Substitutions in a minibinder against a phage tail assembly chaperone-like protein

The target was a phage tail assembly chaperone-like domain-containing protein, possibly just one domain of it.

Target sequence: MNYAIINGTNVTDTGTLQKLFPTTCFSSAGANADFLTENNVVELVQTLDYTTPTQKLTTVSPYYVQSENKAYNVRVDSTTSDEQAYITNLEWSNVRAARNSILEKTDWRASTDRTLSDAWRDYRQALRDVPSQPDPFNITWPTEPS

Starting minibinder sequence: SEEEQLMQQNEEEYEKVLEQIEELEKQGDREKQRELIRRHIDKLFTIKQQVAGDPEYAELYVQALSQIVQLKKRYAKVLQ

The two are predicted to dock like this:
Amino acid sequence: MNYAIINGTNVTDTGTLQKLFPTTCFSSAGANADFLTENNVVELVQTLDYTTPTQKLTTVSPYYVQSENKAYNVRVDSTTSDEQAYITNLEWSNVRAARNSILEKTDWRASTDRTLSDAWRDYRQALRDVPSQPDPFNITWPTEPS
Amino acid sequence: SEEEQLMQQNEEEYEKVLEQIEELEKQGDREKQRELIRRHIDKLFTIKQQVAGDPEYAELYVQALSQIVQLKKRYAKVLQ
């Protein structure tokens, strides 16, 4: 988990507790609230809700929000049509790569010296059909036969 | 293999999250349901990004993506 050190209204450093306080021993539960307050340490928020591909997270220089007592290094931005196409095409490329790897791992079941069961034939066909689905961010993956 | 171990750990954690969602549903606590679902989706998205395009981890990628899709369906239902 990452934190930010605050001086007045400014973020002066960010990182894990170990990076920020290299000579301090922390329990597995991390630092308590008194330690964080005494050292002007707050949570660093590194993610926000956004809807791909019409929005994206943009990394920004860390900033402090006093009313929340939190720091942020992210912002949600709208995407352009070109960015939406790029994000969507990248997702399809990753989906196809995973599908191809799984087909390759199961190719031995379809070799000419073996009998391919109906279940494995249907599974492999469903894998081939994965890129025919309309939305790479909401793929229905076939279930591997038992 | 390292992939098989990670997939088992991820499946066990996913099953625990599903149980927690069902318990919160029985309690009628929709806000905690939404928070729990969103938090686990963020974790799965991190796994997906870490293994995307790596043929050694293709099955873990698919597992994470499939779990994200299922949780998004639950999230939409809880918003209603």
């Amino acid at each position: 988990m990452n934190y930010a050190i605050i001086n007045g209204t400014n973020v002066t450093d960010t990182g894990t507790l170990q990076k920020l306080f290299p000579t301090t021993c922390f329990s597995s539960a991390g630092a308590n609230a008194d330690f964080l307050t005494e050292n002007n340490v707050v949570e660093l928020v590194q993610t926000l809700d956004y809807t791909t591909p019409t929005q994206k997270l943009t990394t920004v220089s860390p900033y402090y929000v006093q009313s929340e007592n939190k720091a942020y290094n992210v912002r949600v931005d709208s995407t352009t049509s070109d960015e939406q196409a790029y994000i969507t095409n990248l997702e399809w490329s990753n989906v196809r790569a995973a599908r191809n790897s799984i087909l390759e791992k199961t190719d031995w079941r379809a070799s000419t010296d073996r009998t391919l069961s109906d279940a494995w034939r249907d599974y492999r066909q469903a894998l081939r059909d994965v890129p025919s689905q309309p939305d790479p961010f909401n793929i229905t993956w076939p279930t591997e036969p038992s | 293999s390292e992939e098989e171990q990670l997939m088992q750990q991820n499946e066990e954690e996913y099953e625990k999250v599903l149980e927690q969602i069902e318990e919160l549903e029985k309690q009628g606590d929709r806000e905690k349901q939404r928070e729990l679902i969103r938090r686990h989706i963020d974790k799965l998205f991190t796994i997906k990004q870490q293994v995307a395009g790596d043929p050694e981890y293709a099955e873990l990628y698919v597992q994470a993506l499939s779990q994200i899709v299922q949780l998004k369906k639950r999230y939409a239902k809880v918003l209603q």

All structures were predicted, and each effect came from comparing computed interfaces, with nothing measured.

The first round tested A58N. In the starting design, which served as the initial reference, Ala58 on the binder's third helix rested against the target's Ala98. Predicted affinity decreased sharply, and the substitution was dropped. The variant could not be placed reliably on the target, so there were no new contacts to examine. Two facing alanines suggest closely spaced helices, probably with little room for a larger, polar amide.

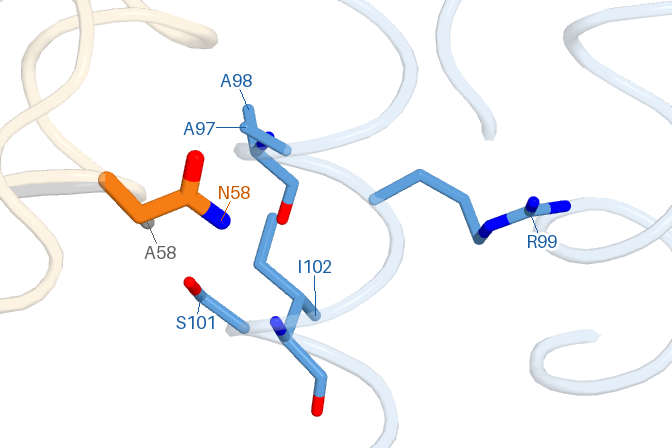
A58N laid onto the reference pose, with the old side chain in gray, the new one in orange, and target residues including Ala98, Ser101 and Ile102 in blue. Each close-up shows one of several predicted models, with close polar atoms joined by dashes; the text goes by what most predictions agree on, which may be fewer bonds.

Round two made K48D on the binder's second helix, where Lys48 formed a salt bridge with the target's Glu91. This was predicted to destabilize the complex severely, and Lys48 stayed. No dependable binding pose emerged. Aspartate is short and negative, so it presumably removed an attraction and put like charges near each other.

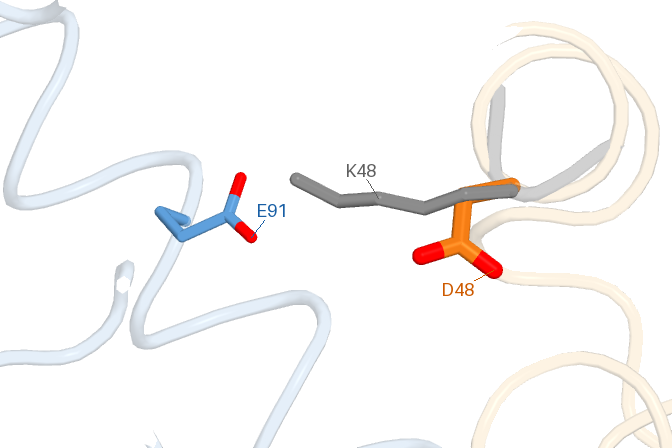
K48D laid onto the reference pose, beside target Glu91.

Next came P55Q+A58L. Pro55, in the loop before the binder's third helix, grazed the target's Ser101 and Lys105, while Ala58 lay against its Ala98. The pair brought a large decrease in predicted affinity and was discarded. The binding arrangement became uncertain. Leucine may have crowded the space at 58, or losing proline may have loosened the loop, but the two effects could not be separated.

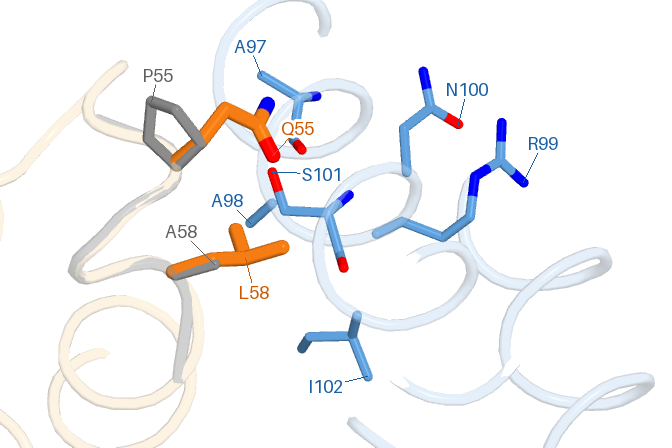
P55Q+A58L laid onto the reference pose, with target residues Ala97 through Ile102.

Round four tried Y75K, late in the binder's third helix, where Tyr75 had no consistent contact with the target. Predicted affinity increased, and this design became the reference. Lys75 formed a salt bridge with Asp49 in a target loop. A long, flexible side chain with a positive tip apparently reached a carboxylate that the tyrosine had left unused.

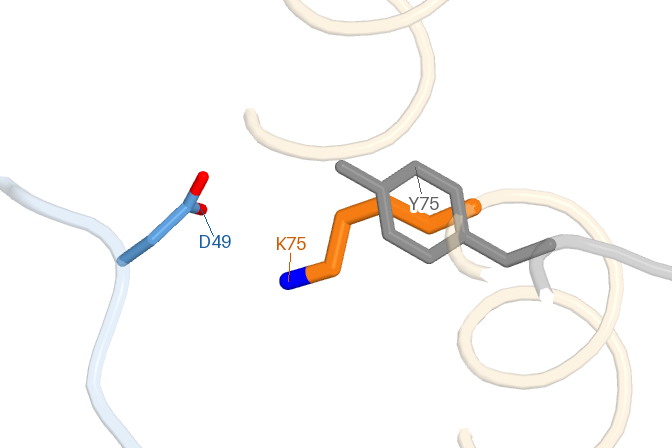
Y75K and target Asp49.

In round five, V69M replaced a valine on the same helix that packed against the target's Asn138. The substitution was predicted to destabilize the complex and was not kept. Met69 only brushed the target's Ile139. Elsewhere, binder Ala52 lost its packing on target Asn94, although binder Glu59 gained a salt bridge to target Lys105. Compact, branched valine probably fitted this loop better than the longer methionine, whose effects seemed to spread across the interface.

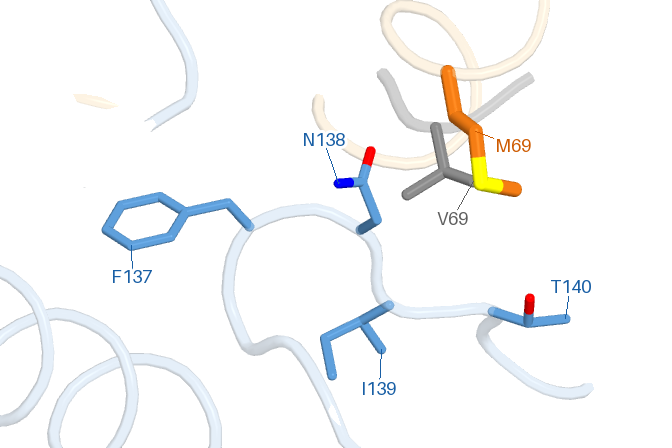
V69M beside target Phe137, Asn138, Ile139 and Thr140.

Round six combined E3D+K48I. Both original residues made salt bridges, Glu3 on the binder's first helix with the target's Lys105, and Lys48 with its Glu91. Predicted affinity fell steeply, leaving the reference as it was. The variant had no trustworthy pose. Isoleucine cannot pair with a carboxylate, so the result agreed with K48D in suggesting a need for positive charge at 48, though shortening Glu3 may also have contributed.

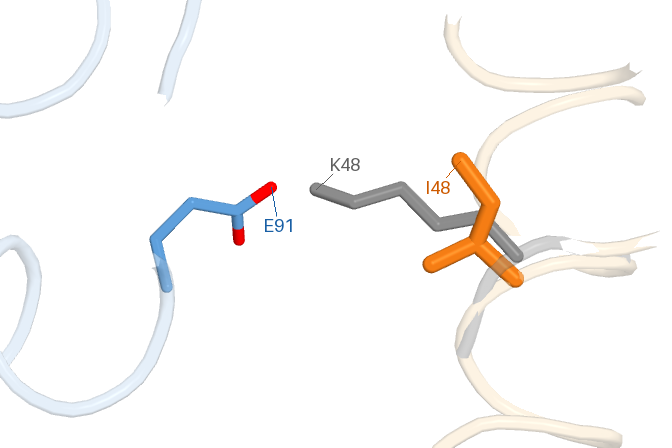
K48I, from E3D+K48I, laid onto the reference pose beside target Glu91.

The seventh round tested A52L. Ala52 sat in the loop between the binder's second and third helices, against the target's Asn94. The change was predicted to destabilize the complex greatly, and alanine was retained. Where this variant would sit remained unclear. The likely explanation was steric, since a methyl group can tuck against a helix where a branched leucine would push the partners apart.

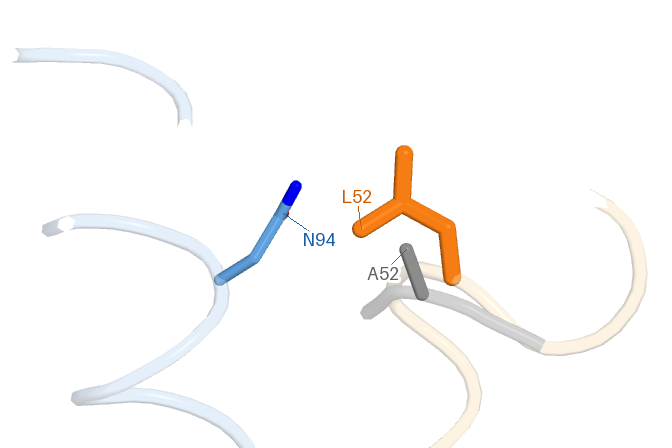
A52L laid onto the reference pose, next to target Asn94.

Round eight made R30K+K43Y, at two positions on the binder's second helix that had no regular contact with the target. Predicted affinity was essentially unchanged, and the pair was not adopted. Neither Lys30 nor Tyr43 engaged the target, which probably explained why even exchanging a charge for an aromatic ring mattered so little.

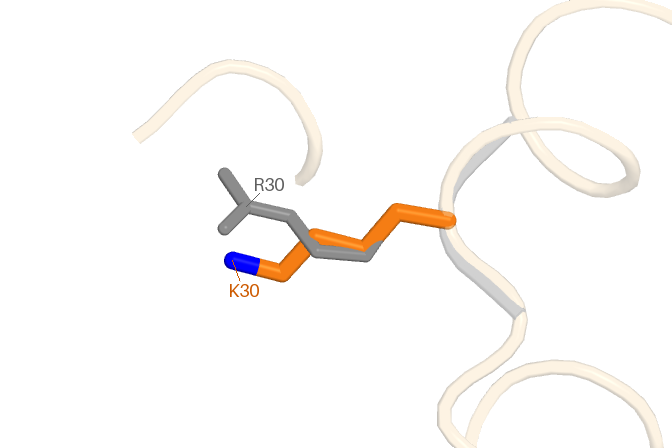
R30K, from R30K+K43Y, with the old binder laid onto the new pose and no target residue close enough to draw.

Round nine returned to the binder's loop with G53K. Gly53 made only glancing contact with the target's Asn94 and Ala97. Lysine was predicted to stabilize the complex, and the design carrying both Y75K and G53K became the reference. Lys53 hydrogen-bonded to the target's Ser93 and Asn94, and packed along both of them and Ala97. It seemed to use its whole length, with the hydrocarbon portion covering the helix surface and the amino group meeting polar partners.

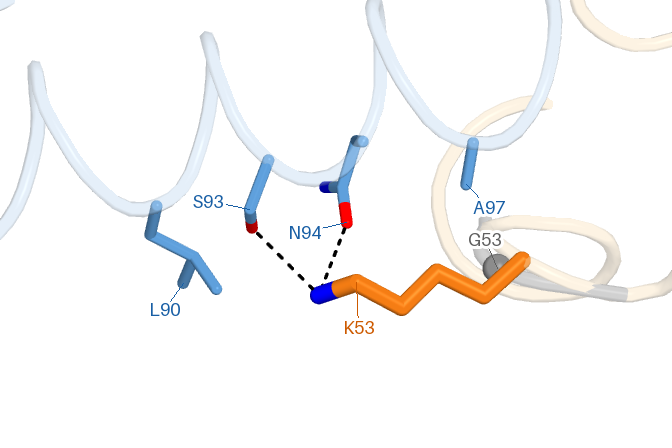
G53K with target Leu90, Ser93, Asn94 and Ala97.

Round ten tried K53W+A58S. Lys53 held the contacts just described, and in this reference Ala58 lightly touched the target's Ala98, Ser101 and Ile102. There was a large drop in predicted affinity, so both substitutions were set aside. No reliable pose was found. A rigid indole would struggle to reproduce lysine's hydrogen bonds, and serine may have been too polar for position 58, but either could have caused the loss.

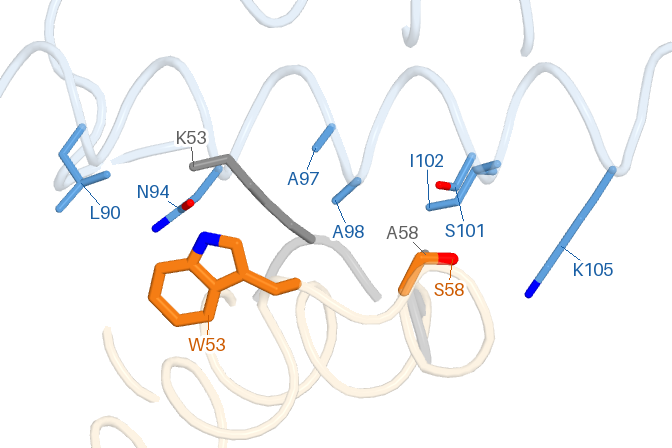
K53W+A58S laid onto the reference pose, with target residues including Asn94, Ala97, Ala98 and Ser101.

In round eleven the substitution was E59T. Glu59, on the binder's third helix, lay near the target's similarly charged Glu144. Predicted affinity stayed about level, and the reference kept its glutamate. Thr59 removed the pairing of like charges but only skimmed the target's Ile102. The binder also lost the hydrogen bond from Tyr61 to target Glu91 and the packing of Leu65 on target Ile139, which may have offset any electrostatic relief.

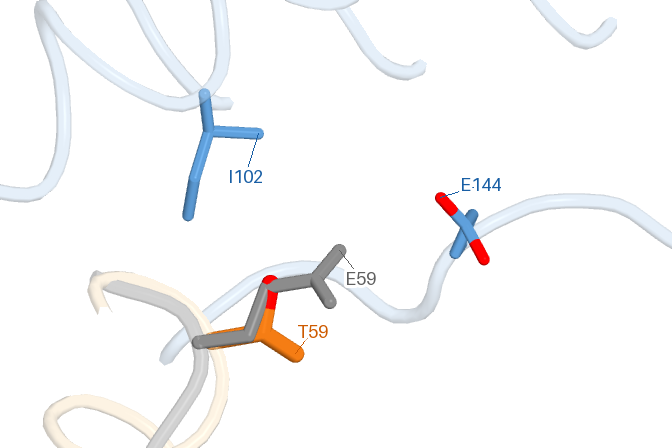
E59T with target Ile102 and Glu144.

Round twelve tested Y61M. Tyr61, also on the binder's third helix, hydrogen-bonded to the target's Glu91 and packed against its Asn94 and Ala98. Methionine was predicted to destabilize the complex substantially and was not carried forward. The variant's placement was too uncertain to assign contacts. A flexible thioether offers neither a flat ring nor a hydroxyl, and so probably could not do either of tyrosine's jobs well.

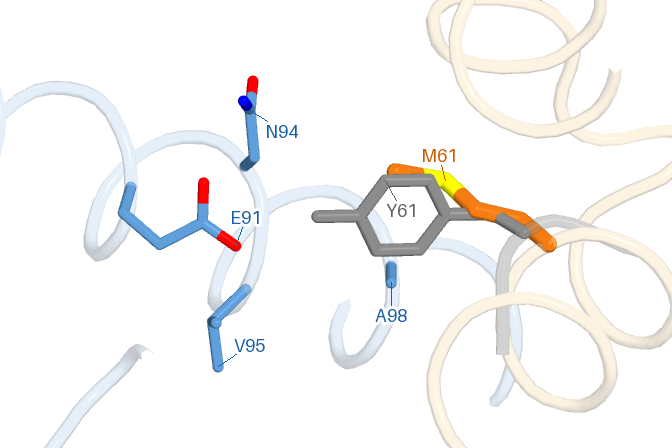
Y61M with target Glu91, Asn94, Val95 and Ala98.

Round thirteen made Y61L, replacing the same tyrosine that spanned the target's Glu91, Asn94 and Ala98. Predicted affinity decreased by a wide margin, and Tyr61 remained. Leu61 kept only the packing on Ala98, and binder Lys53 lost its hold on target Asn94 as well. Farther away, binder Arg38 gained a salt bridge to target Asp49, and binder Glu35 no longer sat near target Glu43, but these changes did not compensate. Hydrophobicity alone seemed insufficient at 61, where the ring may also have supported neighboring contacts.

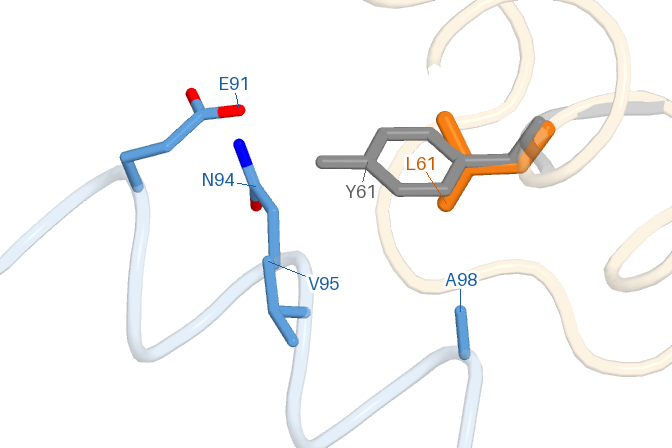
Y61L with target Glu91, Asn94, Val95 and Ala98.

Round fourteen paired R38H+L65S. Arg38, on the binder's second helix, hydrogen-bonded to the side chain and backbone of the target's Thr47 and packed along Thr47, Leu48 and Asp49. Leu65, on the third helix, packed against the target's Ile139 and Trp141. Together the substitutions increased predicted affinity, and both entered the reference.

His38 hydrogen-bonded to the target's Asp49 and packed on Asp49 and Tyr50, while Ser65 hydrogen-bonded to its Trp141. The binder's Asp42 traded packing on target Thr47 for a hydrogen bond to Tyr50, and its Phe45 gained packing on target Pro53. The like-charge contact with target Glu43 passed from binder Glu35 to Glu31. The smaller side chains may have let the second helix settle differently along the target loop, although neither substitution could be credited alone.

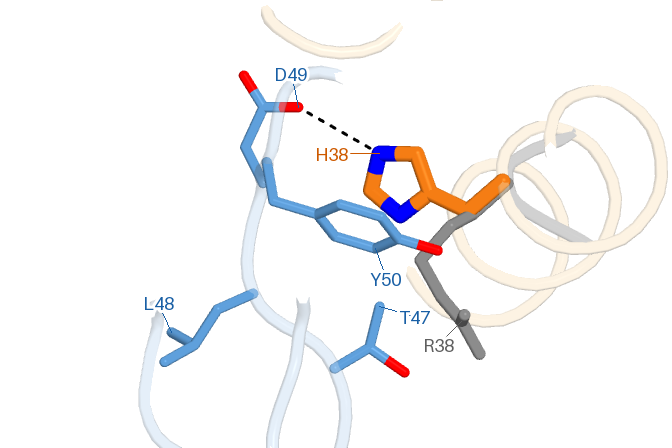
R38H, from R38H+L65S, with the old binder laid onto the new pose and target Thr47, Leu48, Asp49 and Tyr50 drawn.

Round fifteen tested E59T in this new background, where binder Glu59 still lay close to the target's Glu144. The complex was predicted to be about as stable as before, and the substitution was left out. Thr59 just grazed the target's Lys105, and binder Glu31 no longer approached target Glu43. Two similar results suggested that the repulsion at 59 cost little, perhaps because water screened it.

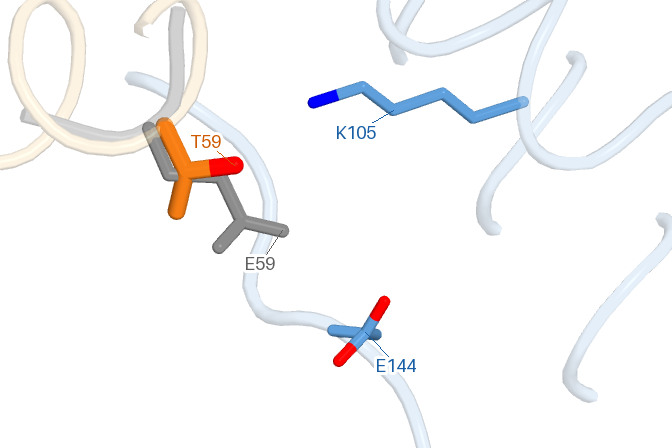
E59T with target Lys105 and Glu144.

In round sixteen, R39N replaced an arginine on the binder's second helix that had no lasting contact with the target. No appreciable change in predicted affinity followed, and the reference stood. Asn39 did not engage the target either. Although it was next to His38 in sequence, the turn of the helix presumably pointed it elsewhere.

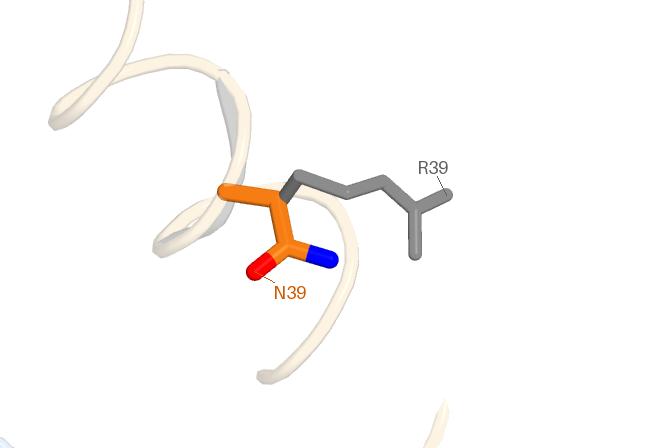
R39N, with no target residue near enough to draw.

Round seventeen tried E35A on the same helix, where Glu35 made only slight contact with the target's Thr47. Predicted affinity held roughly steady, and the change was not taken up. Ala35 touched Thr47 just as lightly. Binder Glu31 gained a hydrogen bond to the backbone of target Gln46, while binder Lys53 lost its packing on target Asn94. The glutamate at 35 appeared to contribute little.

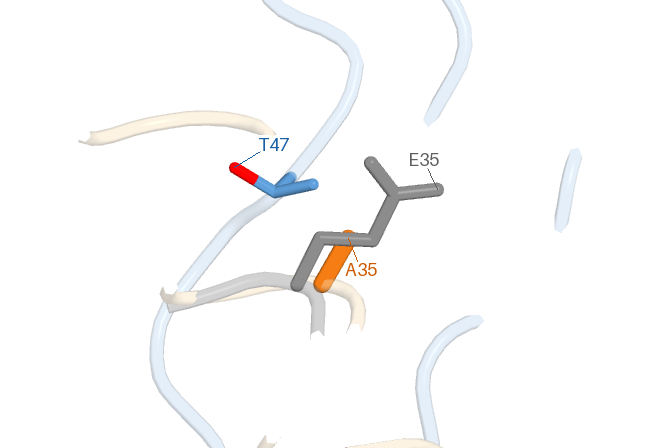
E35A beside target Thr47.

Round eighteen made D42A. Asp42, on the binder's second helix, hydrogen-bonded to the target's Tyr50 and Thr52 and packed against Tyr50. The substitution was predicted neither to stabilize nor to destabilize the complex noticeably, so Asp42 stayed. Ala42 had no persistent target contact. Binder Gln49 also lost its hydrogen bond to target Glu91, and the like-charge contact between binder Glu31 and target Glu43 disappeared. The contacts did not readily explain this tolerance, though hydrogen bonds can yield little when their partners must first give up water.

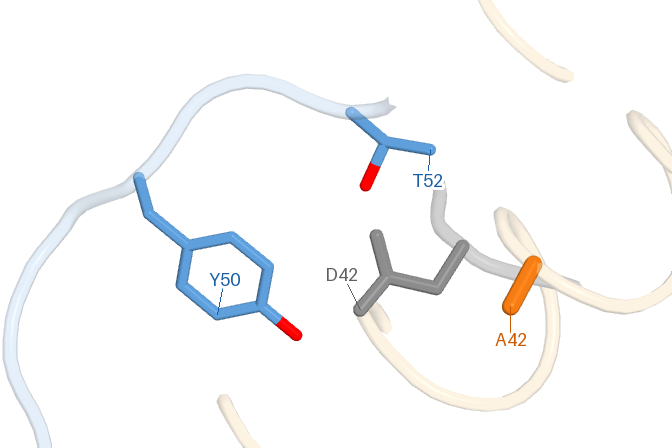
D42A with target Tyr50 and Thr52.

Round nineteen combined D42V+Y61Q, replacing the aspartate that bonded to the target's Tyr50 and Thr52 and the tyrosine that met its Glu91, Asn94 and Ala98. Predicted affinity decreased heavily, and neither substitution was kept. The variant had no well-defined position on the target. Since position 42 had tolerated alanine and every earlier replacement of Tyr61 had been costly, Y61Q was the likelier cause, but a clash from valine could not be excluded.

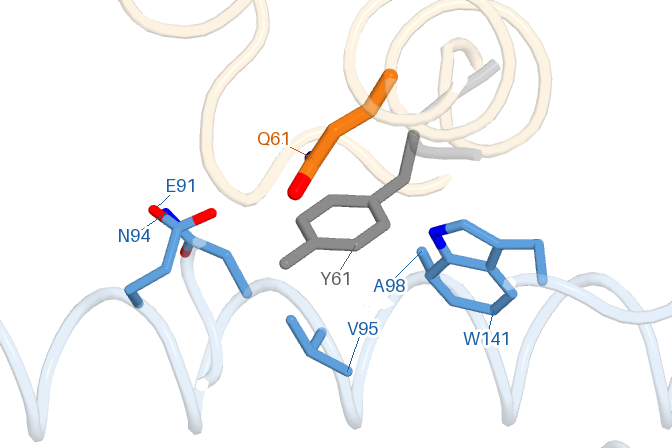
Y61Q, from D42V+Y61Q, laid onto the reference pose with target Glu91, Asn94, Val95, Ala98 and Trp141.

The best design overall was therefore the reference from round fourteen, carrying R38H+G53K+L65S+Y75K. Its predicted affinity was far higher than that of the starting design, and its interface was modelled with confidence.

Final minibinder sequence: SEEEQLMQQNEEEYEKVLEQIEELEKQGDREKQRELIHRHIDKLFTIKQQVAKDPEYAELYVQASSQIVQLKKRKAKVLQ

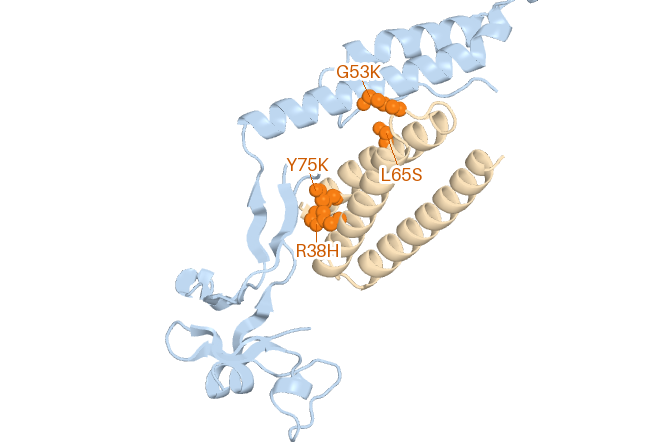
The whole final complex, with the target in pale blue, the binder in pale orange, and side chains that differ from the start as orange spheres.

Taken together, the predictions favored a binder that fitted closely along the target helix from Glu91 to Lys105. On the binder, this meant a positive lysine at 48 for the target's Glu91, a tyrosine at 61 offering both ring and hydroxyl, and a long lysine at 53 lying across the target's Ser93, Asn94 and Ala97. Small alanines were favored at binder positions 52 and 58. Glu3 and Pro55 both met the target's Lys105, but neither was tested alone.

Along the target's loops, the predictions favored a positive charge at binder position 75 to pair with Asp49, and a compact valine at 69 against Asn138. Histidine at 38, facing the target's Asp49 and Tyr50, and serine at 65, facing its Trp141, were favored as a pair. Binder positions 30, 35, 39, 42, 43 and 59 accepted at least one replacement with little predicted effect. The changes to avoid, by these predictions, were adding bulk at 52 or 58, lengthening the side chain at 69, removing the positive charge at 48, and giving up the tyrosine at 61.